# Nanobody replacements against a Hahellaceae HIT family protein

Target, a HIT family protein from Hahellaceae: MQWLSLAVSDCRFCGLVKGTETASVIHQDKDCLAMMDLFPISPGHLLIVPTRHVERFDELTLEELDALSRMTHKLSAAVMLTQLKAKQRPDGYNILNNNGTVAQQHLPHLHIHIIPRYKRDLLKVTGHLFLHAPGLFIAKARRKRLDEQAQLLGSSLAGL

Starting nanobody, numbered sequentially: QVQLVESGGGLVQAGGSLRLSCAASGSISDNNIMGWYRQAPGKQRELVATINTQGYKYYADSVKGRFTISRDNAKNTVYLQMNSLKPEDTAVYYCRHLGLDDDGITDYWGQGTQVTVSS

Predicted complex (target, then binder):
């Protein structure tokens, strides 16, 4: 296992799992790591990753699939309970998982997006999801704001 | 702007124990990772253990089961309890503080403390 870590030493998600890199972490356990997206499409946009370096959803073991799916389900509930935008809770969310470079997977470690949705965000969020990069860009979020959102989500998660 | 003060290194016989401490001071963010790395002569620095502010711990395979990392968030201090020490654990041990401020990620290292395990 550790002998293979030389091939994954450049993977940011593996560094986050090992604690050699930092992010606005919501939750971490032996199976999963959840954190705020640095370039959020919407307030509260988050990522969930398996702790093992695996590239695609179809490469998960059944045990890993169970753990990742349960965490995604629990974090979806936490998203709906959390005031992620100026004292406003989301009105819904998207779950997105891109598998393969042609499907816009730019990091070769499996990650599941949960993208909170708010009333009247249709043009802005739909534009990011469907109109792609050339005419639209996503600003890097401030670390302090991401840390606050991660703490709020972590508190909501613990209450479930 | 974070300063790290390491202590607890020294000479010990194989099978013995040592406890390292590292106190962080200065501009400490609420979200940080503290950890221990080591470098033996002629080798690259390697990860030993990390702990985040939520208490999640990670250990290198070579020390798992023998070493325990812990932290006191109120004191911004991280500890490494090293049990069942082996000669191959001989190295300079470095404390690392990886944190966040308004301008981004901050990364600080201690000066190191020598651990020598004699056979």
């Amino acid at each position: 296992m550790q002998w293979l870590s030389l091939a994954v030493s450049d993977c940011r998600f593996c560094g986050l799992v090992k604690g050699t890199e930092t992010a606005s972490v919501i939750h971490q356990d032996k199976d999963c790591l959840a954190m705020m997206d640095l370039f959020p499409i919407s307030p509260g946009h988050l990522l969930i990753v398996p702790t093992r370096h695996v590239e695609r959803f179809d490469e998960l073991t059944l045990e890993e699939l169970d753990a990742l799916s349960r965490m995604t389900h629990k974090l979806s509930a936490a998203v709906m309970l959390t005031q992620l935008k100026a004292k406003q809770r989301p009105d819904g969310y998207n779950i997105l998982n891109n598998n393969g470079t042609v499907a816009q997977q730019h990091l070769p470690h499996l990650h599941i997006h949960i993208i909170p949705r708010y009333k009247r965000d249709l043009l802005k969020v739909t534009g990011h999801l469907f109109l792609h990069a050339p005419g639209l860009f996503i600003a890097k979020a401030r670390r302090k704001r991401l840390d606050e959102q991660a703490q709020l989500l972590g508190s909501s998660l613990a209450g479930l | 702007q974070v300063q790290l003060v390491e202590s607890g290194g020294g000479l010990v016989q194989a099978g013995g124990s040592l406890r390292l401490s590292c106190a962080a001071s200065g501009s400490i963010s609420d979200n940080n990772i503290m950890g221990w790395y080591r470098q033996a002569p002629g080798k690259q620095r390697e990860l030993v253990a990390t702990i985040n502010t939520q208490g999640y711990k990670y250990y290198a395979d070579s020390v798992k089961g023998r070493f325990t990392i812990s932290r006191d968030n109120a004191k911004n201090t991280v500890y490494l309890q090293m049990n069942s020490l082996k000669p191959e654990d001989t190295a300079v041990y470095y404390c690392r503080h990886l944190g966040l401020d308004d301008d981004g990620i901050t990364d600080y290292w201690g000066q190191g403390t020598q651990v020598t395990v004699s056979s």

All structures and binding effects below came from computation, not from measurement.

## N31H, Y56W, D102Y

In the starting nanobody, Asn31 (CDR1) hydrogen-bonded to the target's Asp147 and Ala23 backbone. Tyr56 (CDR2) lay against target Gln28 and Asp29, and Asp102 (CDR3) grazed target Lys144. Replacing all three was predicted to be strongly unfavorable. The mutant had no reliable binding pose, so no single replacement could be blamed.

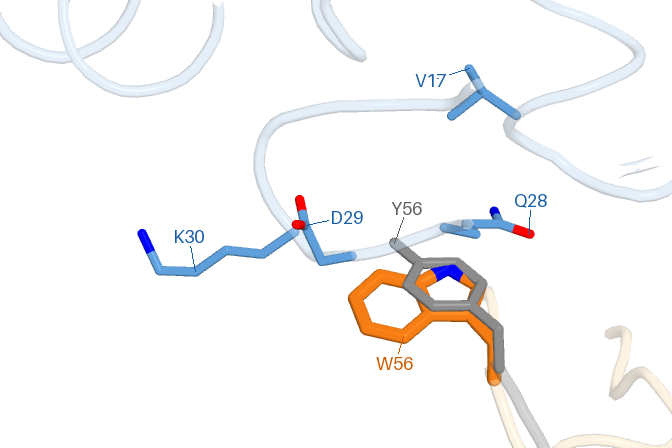
Y56W, with the old side chain gray, the new one orange, and target Val17, Gln28, Asp29 and Lys30 blue. Only one of the repeated predictions is pictured each time, with dashes for its possible hydrogen bonds; the discussion ignores those that don't recur across predictions.

## L98K

Leu98 in CDR3 rested on the target loop at Thr20, Glu21 and Thr22. L98K appeared to impair modelled binding. Lysine made a salt bridge to target Glu21 and a hydrogen bond to the Thr20 backbone, but lost Thr22. These polar contacts may not have repaid the cost of drawing a charge out of water.

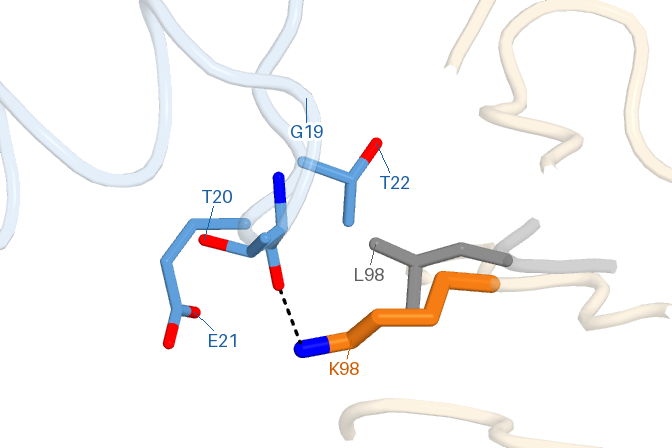
L98K beside target Gly19, Thr20, Glu21 and Thr22.

## D30W, I33V, K57P

Asp30 (CDR1) and Lys57 (CDR2) had no stable target contacts, while Ile33 (CDR1) touched target Gly19 and Thr22. Predicted affinity went up, and this mutant became the parent sequence. Trp30 reached the target helix at Asp147 and Gln151, Val33 kept only Gly19, and Pro57 stayed off the interface. The broad indole ring plausibly helped, although this mutant could not separate the three effects.

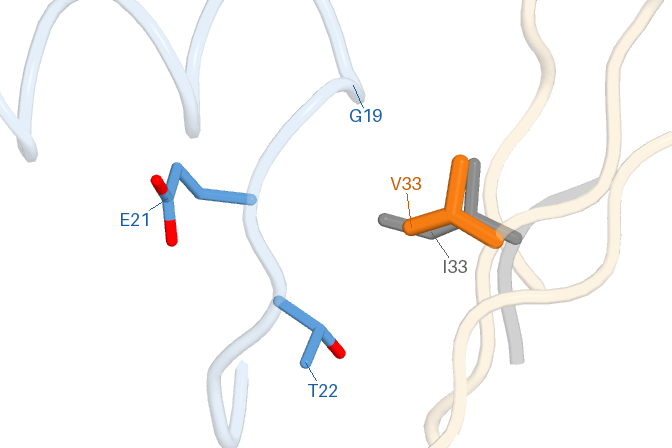
I33V near target Gly19, Glu21 and Thr22.

## T50Y

Thr50 in CDR2 hydrogen-bonded to the backbone of target Lys18 and sat against Gly19. The computed verdict on T50Y was a large loss. No dependable pose emerged. Tyrosine was probably too bulky for a site so close to the target's main chain.

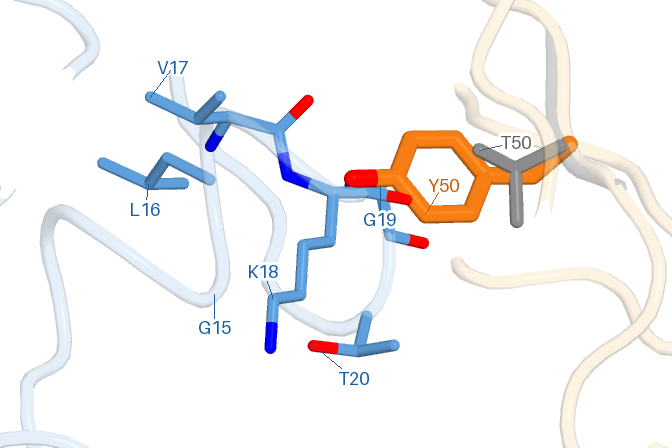
T50Y laid onto the parent pose, beside target Gly15 through Thr20.

## W30R, Y58F, D102S

Trp30 covered target Asp147 and Gln151, and Tyr58 (CDR2) leaned on target Lys18. Asp102 now made a salt bridge to target Arg142 and a hydrogen bond to the Arg143 backbone. By prediction, these replacements probably impaired binding. Arg30 retained only Gln151, Phe58 still met Lys18, and Ser102 let go of the target. The lost packing and charge pairing were both plausible causes.

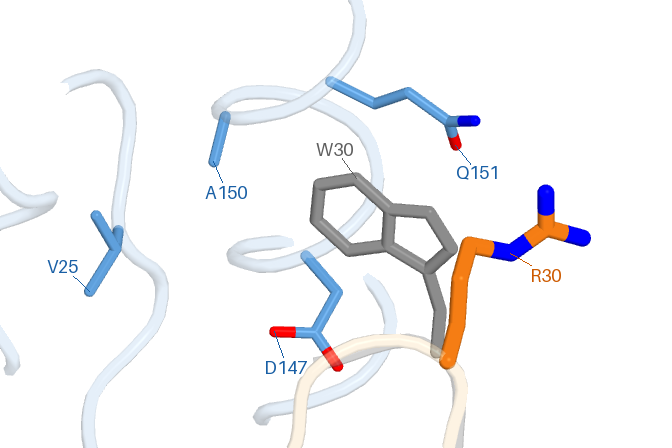
W30R near target Val25, Asp147, Ala150 and Gln151.

## Y58R, L98K, L100I

Tyr58 touched target Lys18, Leu98 spanned target Thr20 to Thr22, and Leu100 (CDR3) lay against target Arg143. The combination was strongly unfavorable in the prediction and could not be placed reliably. L98K had already hurt on its own, and Arg58 may have added repulsion from target Lys18.

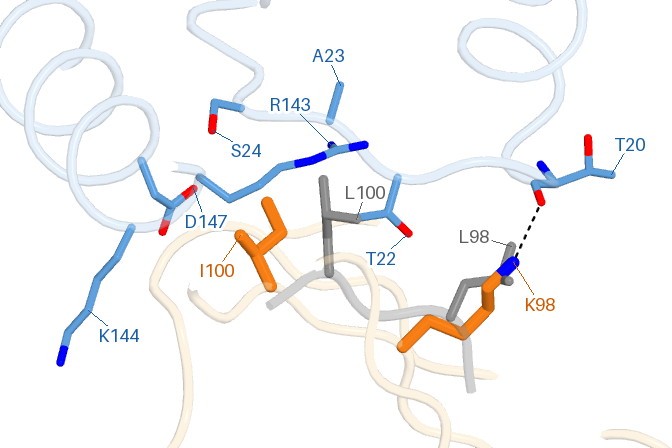
L98K and L100I near target Thr20, Thr22, Arg143 and Asp147.

## T50L

This replacement removed the Thr50 hydroxyl that bonded to the backbone of target Lys18. T50L appeared to impair modelled binding severely. As with tyrosine, no trustworthy pose was found, suggesting that the site needed threonine's small size, its hydrogen bond, or both.

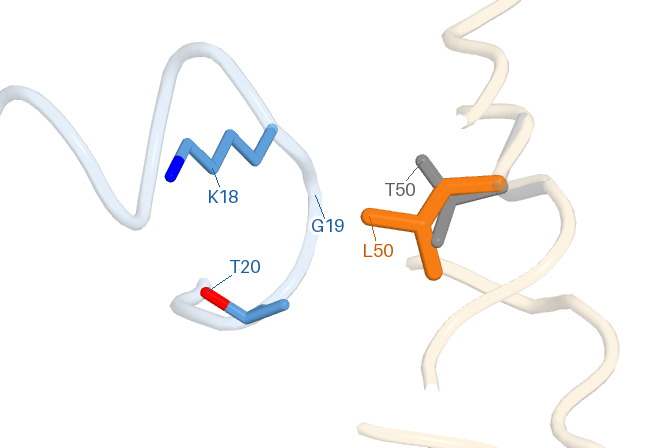
T50L laid onto the parent pose, beside target Lys18, Gly19 and Thr20.

## G99M

Gly99 in CDR3 only brushed target Thr22. Predicted affinity for the G99M mutant rose, and it became the parent sequence. Methionine also only brushed Thr22, so direct contact did not explain the gain. The effect may have been indirect: binder Asn31 gained hydrogen bonds to target Thr22 and Asp147 while leaving Ser24.

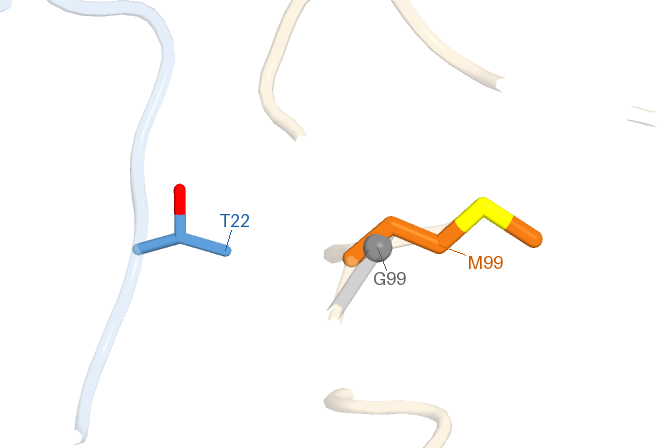
G99M beside target Thr22.

## Y56G

Tyr56 lay across target Gln28 and Asp29 and hydrogen-bonded to the Gln28 backbone. For Y56G, the computed verdict was a heavy loss. Glycine scarcely reached Gln28, and binder Asn31, Gln54 and Asp102 each lost a hydrogen bond. The ring probably helped to seat the whole nanobody.

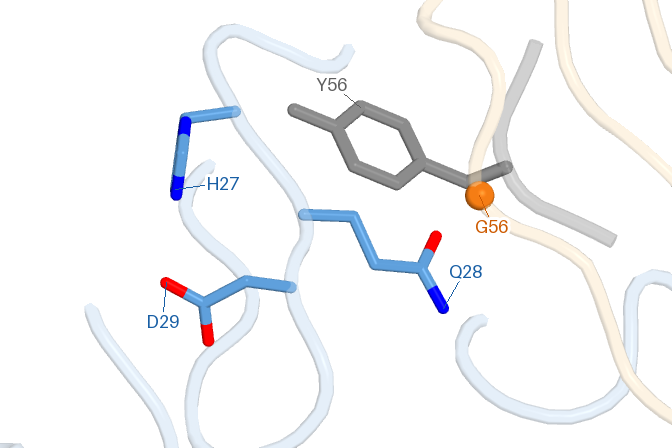
Y56G near target His27, Gln28 and Asp29.

## N52R, D102I, I105F

Asn52 (CDR2) hydrogen-bonded to target Gln28, Asp102 engaged target Lys140, Arg142 and Arg143, and Ile105 (CDR3) skimmed target Glu21. Together the replacements probably weakened binding, as modelled. Arg52 kept the Gln28 bond and added contacts with target Leu16 and Val25, but Ile102 and Phe105 made only glancing contact. Losing the Arg142 salt bridge and some CDR1 contacts with target Asp147 may have outweighed the additions.

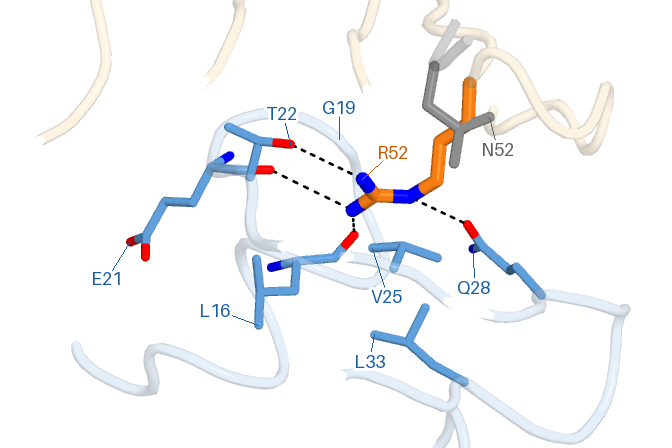
N52R near target Leu16, Val25 and Gln28.

## T53I

Thr53 in CDR2 had no lasting contact with the target. T53I was predicted to be favorable and joined the parent sequence. Isoleucine made no lasting contact either, so the contacts left this gain unexplained.

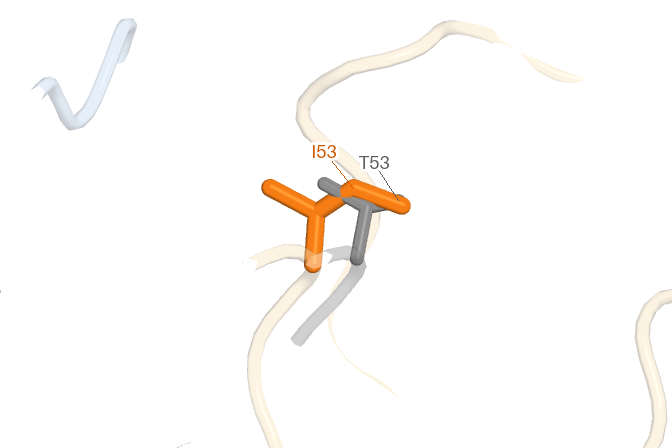
T53I, with no target residue close enough to be drawn.

## Y56L

In the new parent sequence, Tyr56 rested on target Gln28 and Asp29 and hydrogen-bonded to the Lys30 backbone. Y56L appeared to impair predicted binding greatly. Leucine reached only Gln28, and binder Asn31 traded target Asp147 for Ala23, Ser24 and Val25. Taken with Y56G, this suggested that tyrosine's reach, flat ring or hydroxyl mattered beyond simple hydrophobicity.

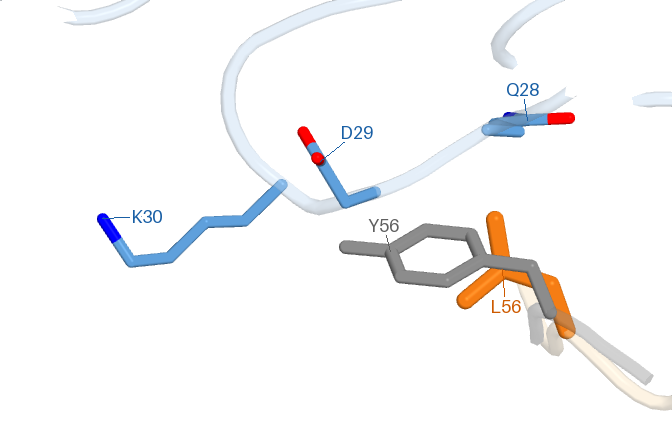
Y56L near target Gln28, Asp29 and Lys30.

## N31S, V33I, R96N

Asn31 hydrogen-bonded to target Thr22 and Asp147, Val33 touched target Gly19, and Arg96 (CDR3) grazed target Thr20. Predicted affinity for this mutant fell sharply. Ser31 kept the backbone bond to Thr22 but lost Asp147, Ile33 regained Thr22, and Asn96 had no stable contact. Serine's shorter reach was a plausible cause, though it was not tested alone.

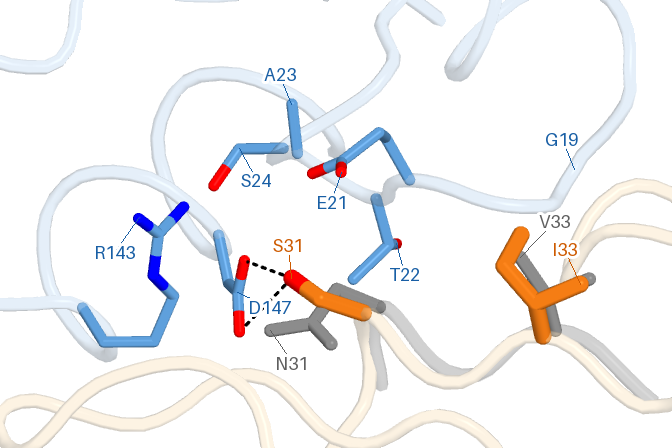
N31S and V33I near target Gly19, Thr22, Ala23 and Asp147.

## N31D, N52Y, Y58R

Asn31 and Asn52 hydrogen-bonded to target Asp147 and Gln28 respectively, and Tyr58 leaned on target Lys18. The computed verdict was a large loss, with no credible pose. Asp31 and Arg58 would each have faced a like charge on the target, and Tyr52 may have crowded Gln28, but their effects could not be separated.

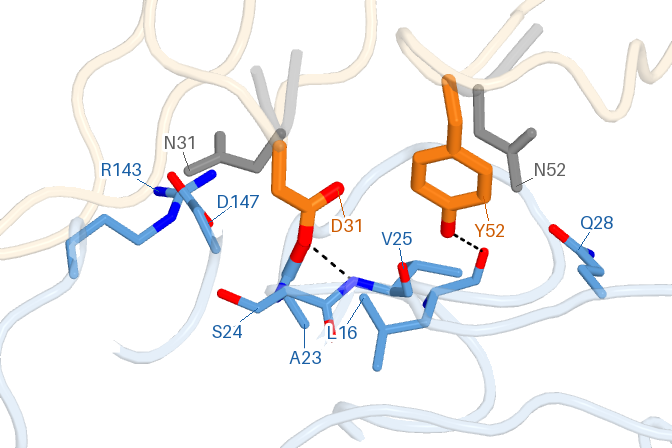
N31D and N52Y near target Ala23, Val25, Gln28 and Asp147.

## W30D

Trp30 lay along the target helix at Asp147, Ala150 and Gln151. Restoring the starting aspartate probably impaired binding, according to the prediction. Asp30 hardly reached Asp147 and shared its negative charge. This single reversion supported a contribution from tryptophan itself, most likely through packing on the helix.

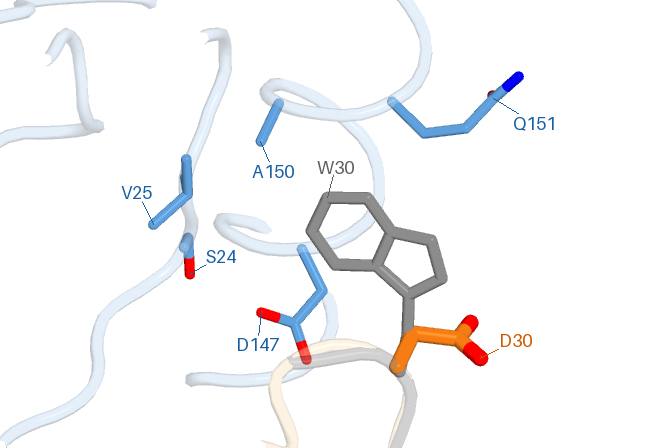
W30D near target Asp147, Ala150 and Gln151.

## R96Y

Arg96 made only marginal contact with target Thr20. R96Y had essentially no predicted effect, and the parent sequence was kept. Tyr96 hydrogen-bonded to the backbone of target Gly19, and binder Ile105 settled against target Glu21. Why these extra contacts brought no gain was unclear.

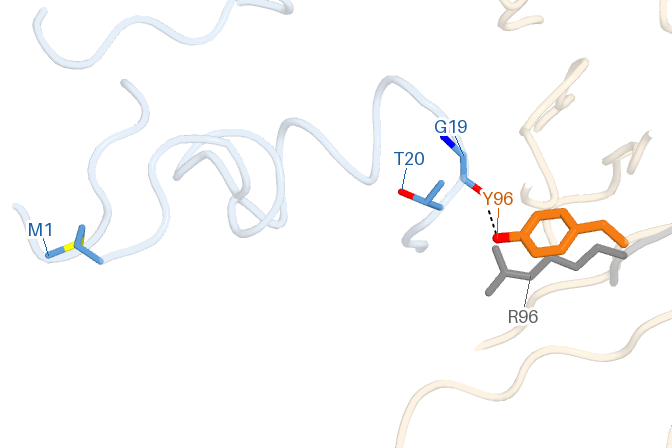
R96Y near target Met1, Gly19 and Thr20.

## D30W, I33V, T53I, K57P and G99M together

The best design carried these five replacements. It had a confidently modelled interface and was predicted to bind far better than the starting nanobody.

Final sequence: QVQLVESGGGLVQAGGSLRLSCAASGSISWNNVMGWYRQAPGKQRELVATINIQGYPYYADSVKGRFTISRDNAKNTVYLQMNSLKPEDTAVYYCRHLMLDDDGITDYWGQGTQVTVSS

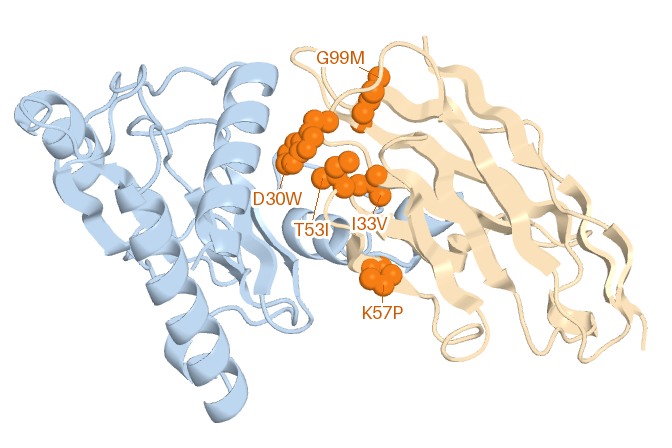
The final complex, with the target pale blue, the binder pale orange, and side chains that differ from the start as orange spheres.

The predictions favored a binder that used all three CDRs. In CDR1, that meant a large aromatic at position 30 on the target helix, with Asn31 bridging target Thr22 and Asp147. In CDR2, it meant a small hydrogen-bonding threonine at 50 and a tyrosine at 56 over target Gln28 to Lys30. In CDR3, it meant a nonpolar leucine at 98 on target Thr20 to Thr22, and an acidic residue at 102 facing target Arg142. Asn52, Tyr58 and Leu100 were also retained, though for these, as for Asn31 and Asp102, the evidence came only from combined replacements. Ile53 and Met99 were favored despite little or no direct contact.

The predictions argued against larger side chains at 50, smaller ones at 56, aspartate at 30 and lysine at 98. Less directly, they also argued against placing like charges opposite target Lys18 or Asp147.